# Nanobody design against a gammaproteobacterial MxaD family protein

The target was an MxaD family protein from Gammaproteobacteria, possibly a single domain of it. Its site combined helical residues with neighboring loops and strands, mixing charged and nonpolar side chains.

Target sequence: MKKIRIEKQIKCSADSLWELFADVTRSDWVPFANEIVLENNVRTFKMDGVGEIKEKIIEKDQANKSLTYSVIKSPAPLNHHLAKVTVLEDNNFSKLVWTSEVEPDEFEKLISDGMKSSIEMIKKILE

Starting nanobody (VHH): QVQLVESGGGVVQPGRSLRLSCAASGSISGLHVPGWYRQAPGKQRELVASILTDDGKINYADSVKGRFTISRDNSKNTMYLQMNSLKPEDTAVYYCYAVLEYRLSEGFTKYHFYWGQGTQVTVSS

Predicted complex (target, then binder):
Amino acid sequence: MKKIRIEKQIKCSADSLWELFADVTRSDWVPFANEIVLENNVRTFKMDGVGEIKEKIIEKDQANKSLTYSVIKSPAPLNHHLAKVTVLEDNNFSKLVWTSEVEPDEFEKLISDGMKSSIEMIKKILE
Amino acid sequence: QVQLVESGGGVVQPGRSLRLSCAASGSISGLHVPGWYRQAPGKQRELVASILTDDGKINYADSVKGRFTISRDNSKNTMYLQMNSLKPEDTAVYYCYAVLEYRLSEGFTKYHFYWGQGTQVTVSS
């Protein structure tokens, strides 16, 4: 198992950043993704080049501005994936704390690169 | 365009050996062929063996350790899986896959996944 942790300042209010993640069907910040469809706490979308992905929404905590989710189906044959996004206040800006657990270890770079690419898109939208 | 061709599957008796091959067409910058997966009927795909691209570390599923050996021949752009002491539990379709990574401007990395057609391995008495 590999564990990934990314911490980044986003130059927007914590409420704006949280609103982006709290809308679990919002796809404009996910590079290469099509429209996200939510059914029974599972969001489904396709990513260009990758294929169909299903993610289960495990917990959405409005008070603490955190979202926990897991990839349960993907073209990358994951044995395990668990991710958590937490939005913190950072003066007048926000701090994104994004963690993932990945098995098998060979997919660490794929997951980490996807998280980093998403952060770049989030910055373009909110900053 | 990337194409993957698996070969070497067949029907064998328990205790025998097979050698699978995965040949990738083209030498494309950013192409990785990490290893082998298998899928038995009604089961999920599982990792069999891999070679990590960044450090060359080899990983095996516990069920195949000591019996299977993964190797790569870069001169032929081919990855191999030597399967010794085969058991009925090894019966599955064996797949290789490739990941094409290419970097875009502004820190974006795009991935494409390519799977082969698979080669059937059947181990039965």

All structures and binding outcomes here were computed, and none came from an assay. Numbering runs sequentially along each chain, not by an antibody scheme. Each mutant was built from and compared with the incumbent, the best design so far. Substitutions always refer to the binder.

## CDR3 and the target's loops

The first mutant was F108S/F113Y, both in CDR3. F108 had rested against target P31, S117, E120 and M121. F113 had shared a backbone hydrogen bond with target G49 and packed against target V50, A76 and L110. The predicted interface was far worse than the incumbent's, and no reliable pose emerged. Serine removes most of a nonpolar side chain and tyrosine brings a hydroxyl into greasy surroundings, so either could have been responsible.

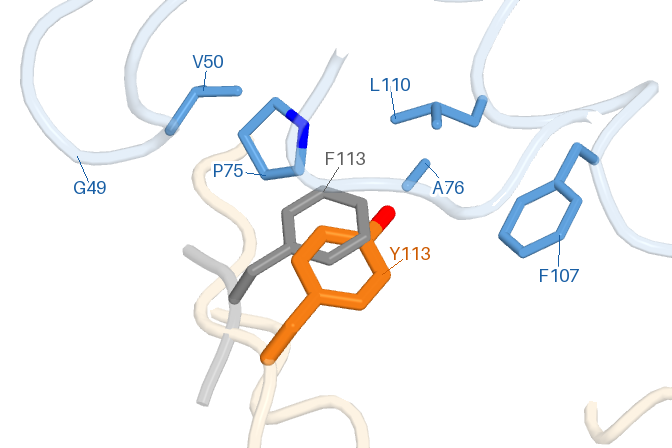
F113Y beside target G49, V50, P75, A76, F107 and L110, with the old side chain gray, the new one orange and target residues blue. In every panel, a dashed line is a polar contact in that particular model; the text goes by what most predictions agree on, which may be fewer bonds.

F108E alone put a carboxylate in place of the ring that lay on target P31, S117, E120 and M121. This mutant was expected to underperform the incumbent badly, and it could not be placed with confidence. Losing nonpolar packing while bringing a negative charge near target E120 was the likely cause.

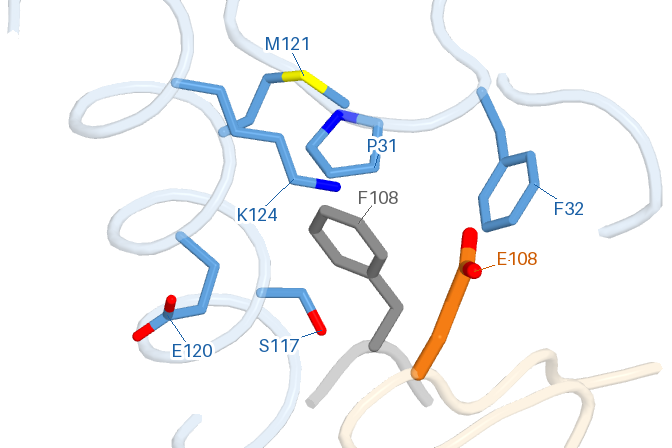
F108E with target P31, F32, S117, E120, M121 and K124.

Next came P34Q/E101W/K110W/F113M. P34, in CDR1, had no lasting contact, while E101 formed a salt bridge with target K109 but also lay near target D113. K110 packed against target F32 and D48, pairing with the latter's charge, and F113 sat by target G49, V50, A76 and L110. The set appeared to compromise predicted binding severely, leaving the pose uncertain. It removed the partners for two salt bridges and added two bulky rings, but no single substitution could be blamed.

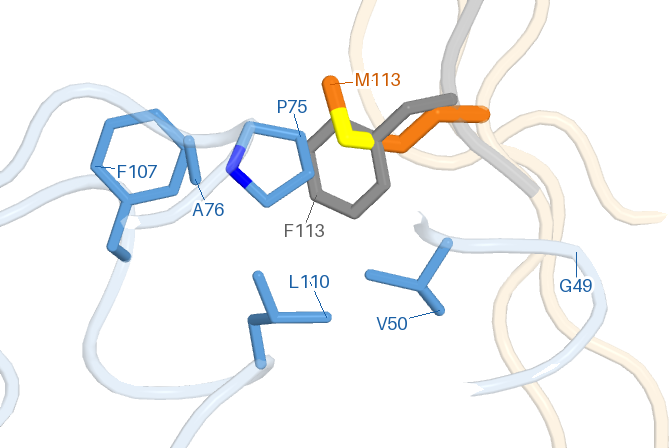
F113M with target G49, V50, P75, A76, F107 and L110.

## Around target E106 and F107

Y97H changed a tyrosine at the base of CDR3 that hydrogen-bonded to target E106 and touched target F107. The mutant was predicted to come out about level with the incumbent and was not kept. H97 made no persistent contact, while binder F113 picked up target P75. The tyrosine's interactions therefore seemed dispensable.

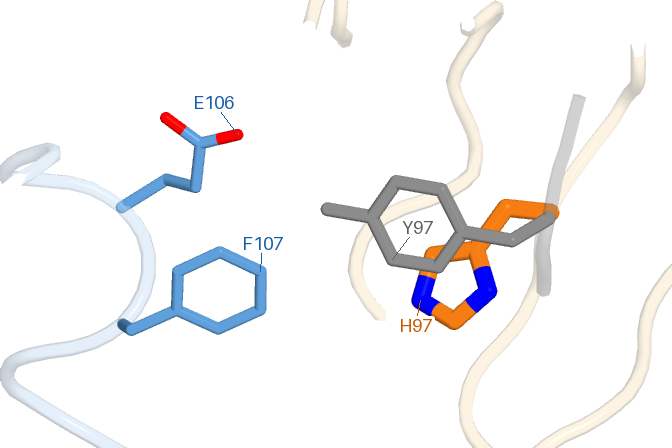
Y97H with target E106 and F107.

S50Y/Y97R/L104I/G107D altered both S50, in CDR2, and Y97, each a hydrogen-bond partner of target E106. In CDR3, L104 had leaned on target F32, and G107 had grazed target S117. Modelled binding was greatly reduced, with no dependable pose. A large ring at 50 or the new charges may have been hard to accommodate, though their effects could not be separated.

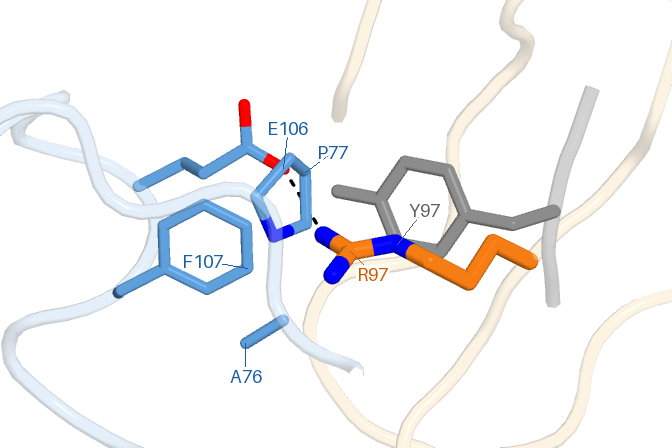
Y97R with target A76, P77, E106 and F107.

L52H/E106W replaced a CDR2 leucine that packed against target E106, along with the binder's own E106, which formed a salt bridge with target K124. The predicted interface was worse than the incumbent's, and the pose was unresolved. Polarity at 52 or bulk at 106 could have explained this.

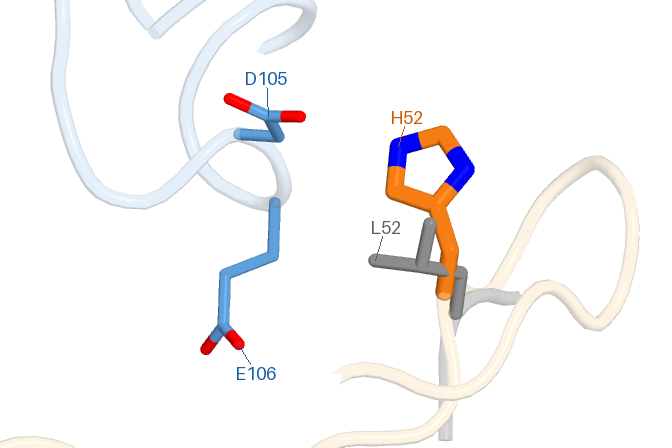
L52H with target D105 and E106.

## Along CDR3

E106G/F113L removed the glutamate paired with target K124 and shrank the side chain lying against target V50, A76 and L110. This mutant was predicted to outbind the incumbent, and it took its place. G106 only brushed target E120. L113 kept the backbone bond to target G49 and packed against target V50, P75 and A76, while binder T109 gained contact with target D113. The salt bridge to K124 was evidently not essential. Glycine may have eased the loop's turn, or leucine may have fitted better.

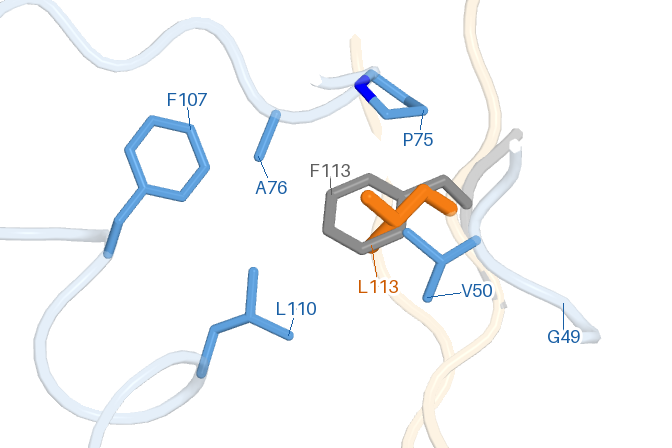
F113L with target G49, V50, P75, A76, F107 and L110.

T53I/D54E/R103P/H112F involved two CDR2 residues: T53, which had no regular contact, and D54, which skimmed target K109. In CDR3, R103 lay near the like charge of target K109, and H112 rested on target G49. The set appeared roughly neutral for predicted binding and was dropped. P103 removed one possible repulsion, but E54 introduced another with target E108. I53 grazed target K109, and F112 stayed on target G49. Binder S50 and Y97 regained hydrogen bonds to target E106 as T109 lost its packing, so gains and losses may have cancelled.

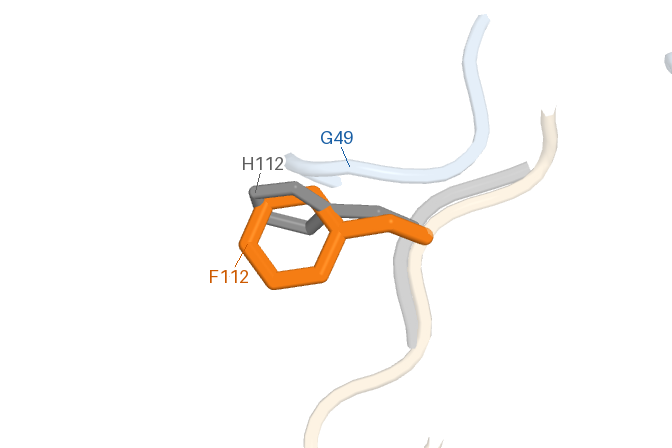
H112F with target G49.

F108I exchanged the ring, which now touched target P31, S117, E120, M121 and K124, for a branched aliphatic side chain. It came out ahead in the prediction and became the incumbent. I108 packed against target F32 and S117. Taken with the glutamate result, this suggested that the position needed nonpolar character but no aromatic ring, and that fit mattered more than reach.

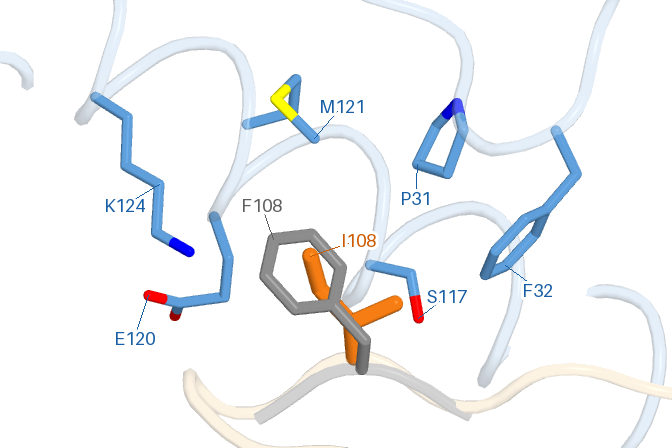
F108I with target P31, F32, S117, E120, M121 and K124.

P34V/E101R replaced the noncontacting CDR1 proline and reversed the charge of a residue that paired with target K109 while lying near target D113. Predicted binding was greatly enhanced, and both substitutions were carried forward. R101 formed a salt bridge with target D113, although it was now near the like charge of target K109. V34 made no lasting contact, but nearby H32 began packing against target K109. Binder Y111 moved its hydrogen bond to that lysine's backbone, and Y97 lost target F107. The gain could have come from better charge pairing, a reshaped CDR1, or both.

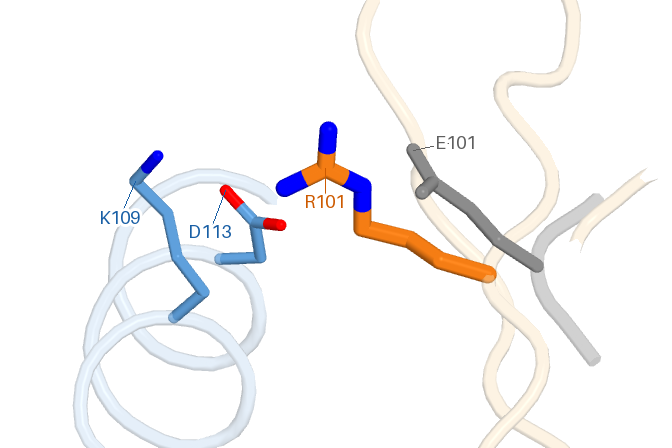
E101R with target K109 and D113.

G106L/Y111Q changed the glycine that brushed target E120 and a well-connected tyrosine. Y111 had packed against target L110 and D113, and hydrogen-bonded to D113 and the backbone of target K109. The predicted interface was far worse than the incumbent's. Q111 touched only target L110, through packing and a bond to its backbone. L106 still just grazed target E120, and binder I108 lost its contact with target P31. Loss of the tyrosine's network was a plausible cause, though leucine might also have strained the loop.

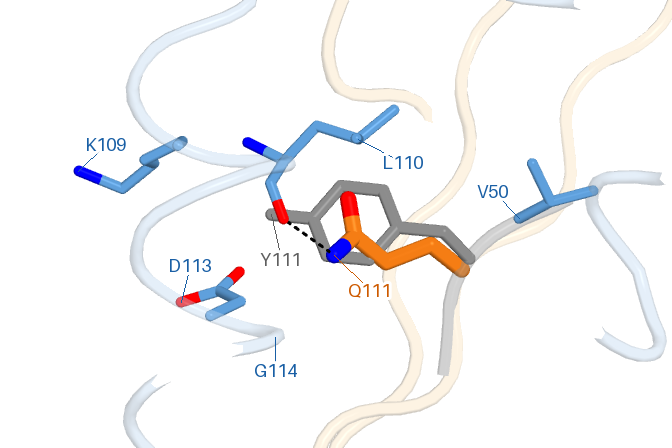
Y111Q with target V50, K109, L110, D113 and G114.

## The three CDRs across the site

S50N/L104I altered the serine hydrogen-bonded to target E106 and the leucine on target F32. The mutant was expected to track the incumbent closely and was set aside. N50 made only a glancing contact with target E106, I104 stayed on target F32, and binder R101 gained packing against target K109. The serine's bond seemed to matter little, and either aliphatic isomer apparently served at 104.

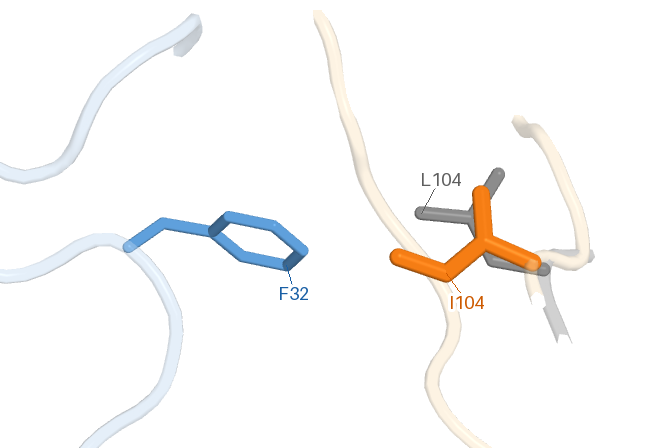
L104I with target F32.

I28L changed a CDR1 residue with no steady hold on the target. It appeared neutral for modelled binding, so the incumbent stayed. L28 also made no lasting contact, consistent with a conservative swap away from the interface.

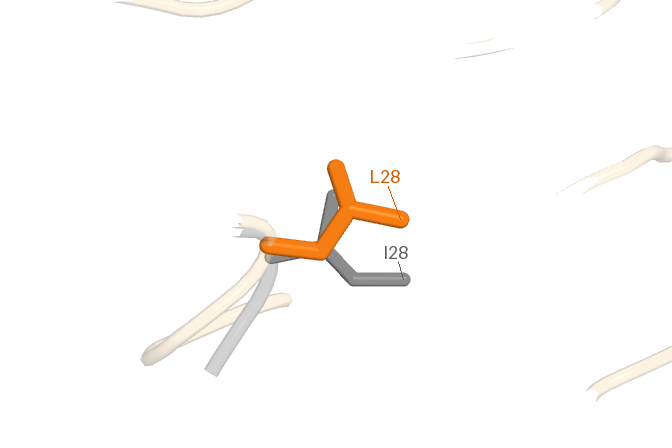
I28L, with no target residue close enough to be drawn.

I28L/L52I/Y97I/H112F revisited that noncontacting position with three others. L52 had been just touching target E106, Y97 hydrogen-bonded to it, and H112 lay on target G49. The mutant was predicted to come out ahead and became the incumbent. I52 packed against target E106 and I97 against target F107, while F112 stayed on target G49 and L28 remained out of contact. R101 lost both its salt bridge with target D113 and its proximity to target K109. Since I28L and H112F had appeared in neutral mutants, closer packing at 52 and 97 was the likelier explanation, though neither substitution was isolated.

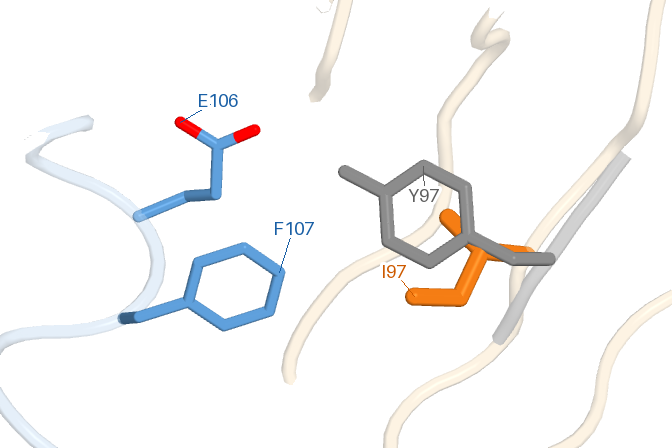
Y97I with target E106 and F107.

G106Q/K110M replaced the glycine that skimmed target E120 and K124, and the lysine that packed against target F32 and D48 and formed a salt bridge with D48. Predicted binding was sharply reduced, and no confident placement was found. Methionine could imitate lysine's aliphatic stem but not its charge, while glutamine may have restricted the loop. Either could have contributed.

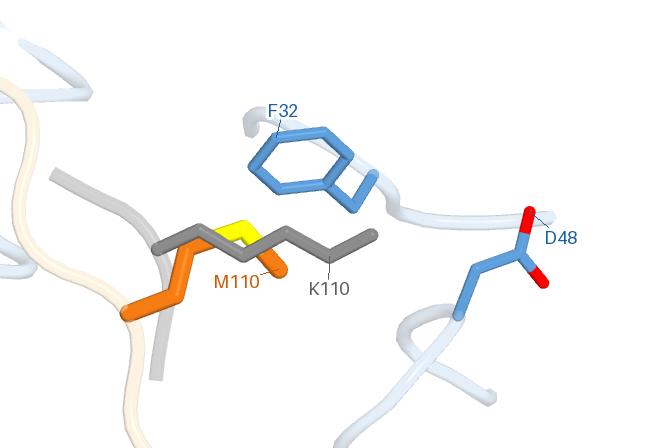
K110M with target F32 and D48.

## The assembled interface

The best design overall carried I28L/P34V/L52I/Y97I/E101R/E106G/F108I/H112F/F113L. It was predicted to bind far better than the starting nanobody, with a confidently modelled interface.

Final sequence: QVQLVESGGGVVQPGRSLRLSCAASGSLSGLHVVGWYRQAPGKQRELVASIITDDGKINYADSVKGRFTISRDNSKNTMYLQMNSLKPEDTAVYYCIAVLRYRLSGGITKYFLYWGQGTQVTVSS

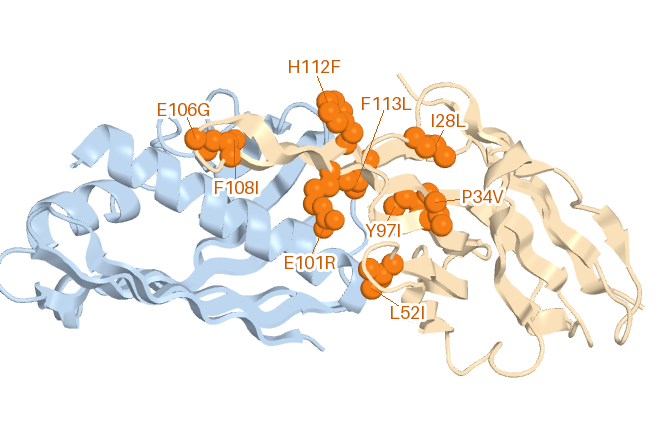
The whole final complex, with the target pale blue, the binder pale orange and side chains that differ from the start shown as orange spheres.

## What the target wants from a binder

The predictions favored an interface carried mainly by CDR3, with aliphatic side chains on the nonpolar patches. I108 covered target P31, F32 and S117, with leucine or isoleucine at 104 also meeting target F32. L113 sat against target V50, P75, A76 and L110 and kept the backbone bond to target G49. I97 and framework Y37 met target F107, while Y37 and W115 lay on target P77. Target E106 was packed against binder V33, L47 and I52 and hydrogen-bonded to Y37. Its bonds to positions 50 and 97 appeared optional.

Among polar contacts, the models favored keeping K110 opposite target D48 and Y111 against target K109, L110 and D113, although neither was changed alone. They also favored positive charge near target D113, supplied first by R101 and in the final model by R103.

The clearest thing to avoid was an acidic residue at binder 108, and serine there was also suspect. Mutants with leucine, glutamine or tryptophan at binder 106 all fared worse in the predictions, always alongside another substitution, so glycine remained the safest choice.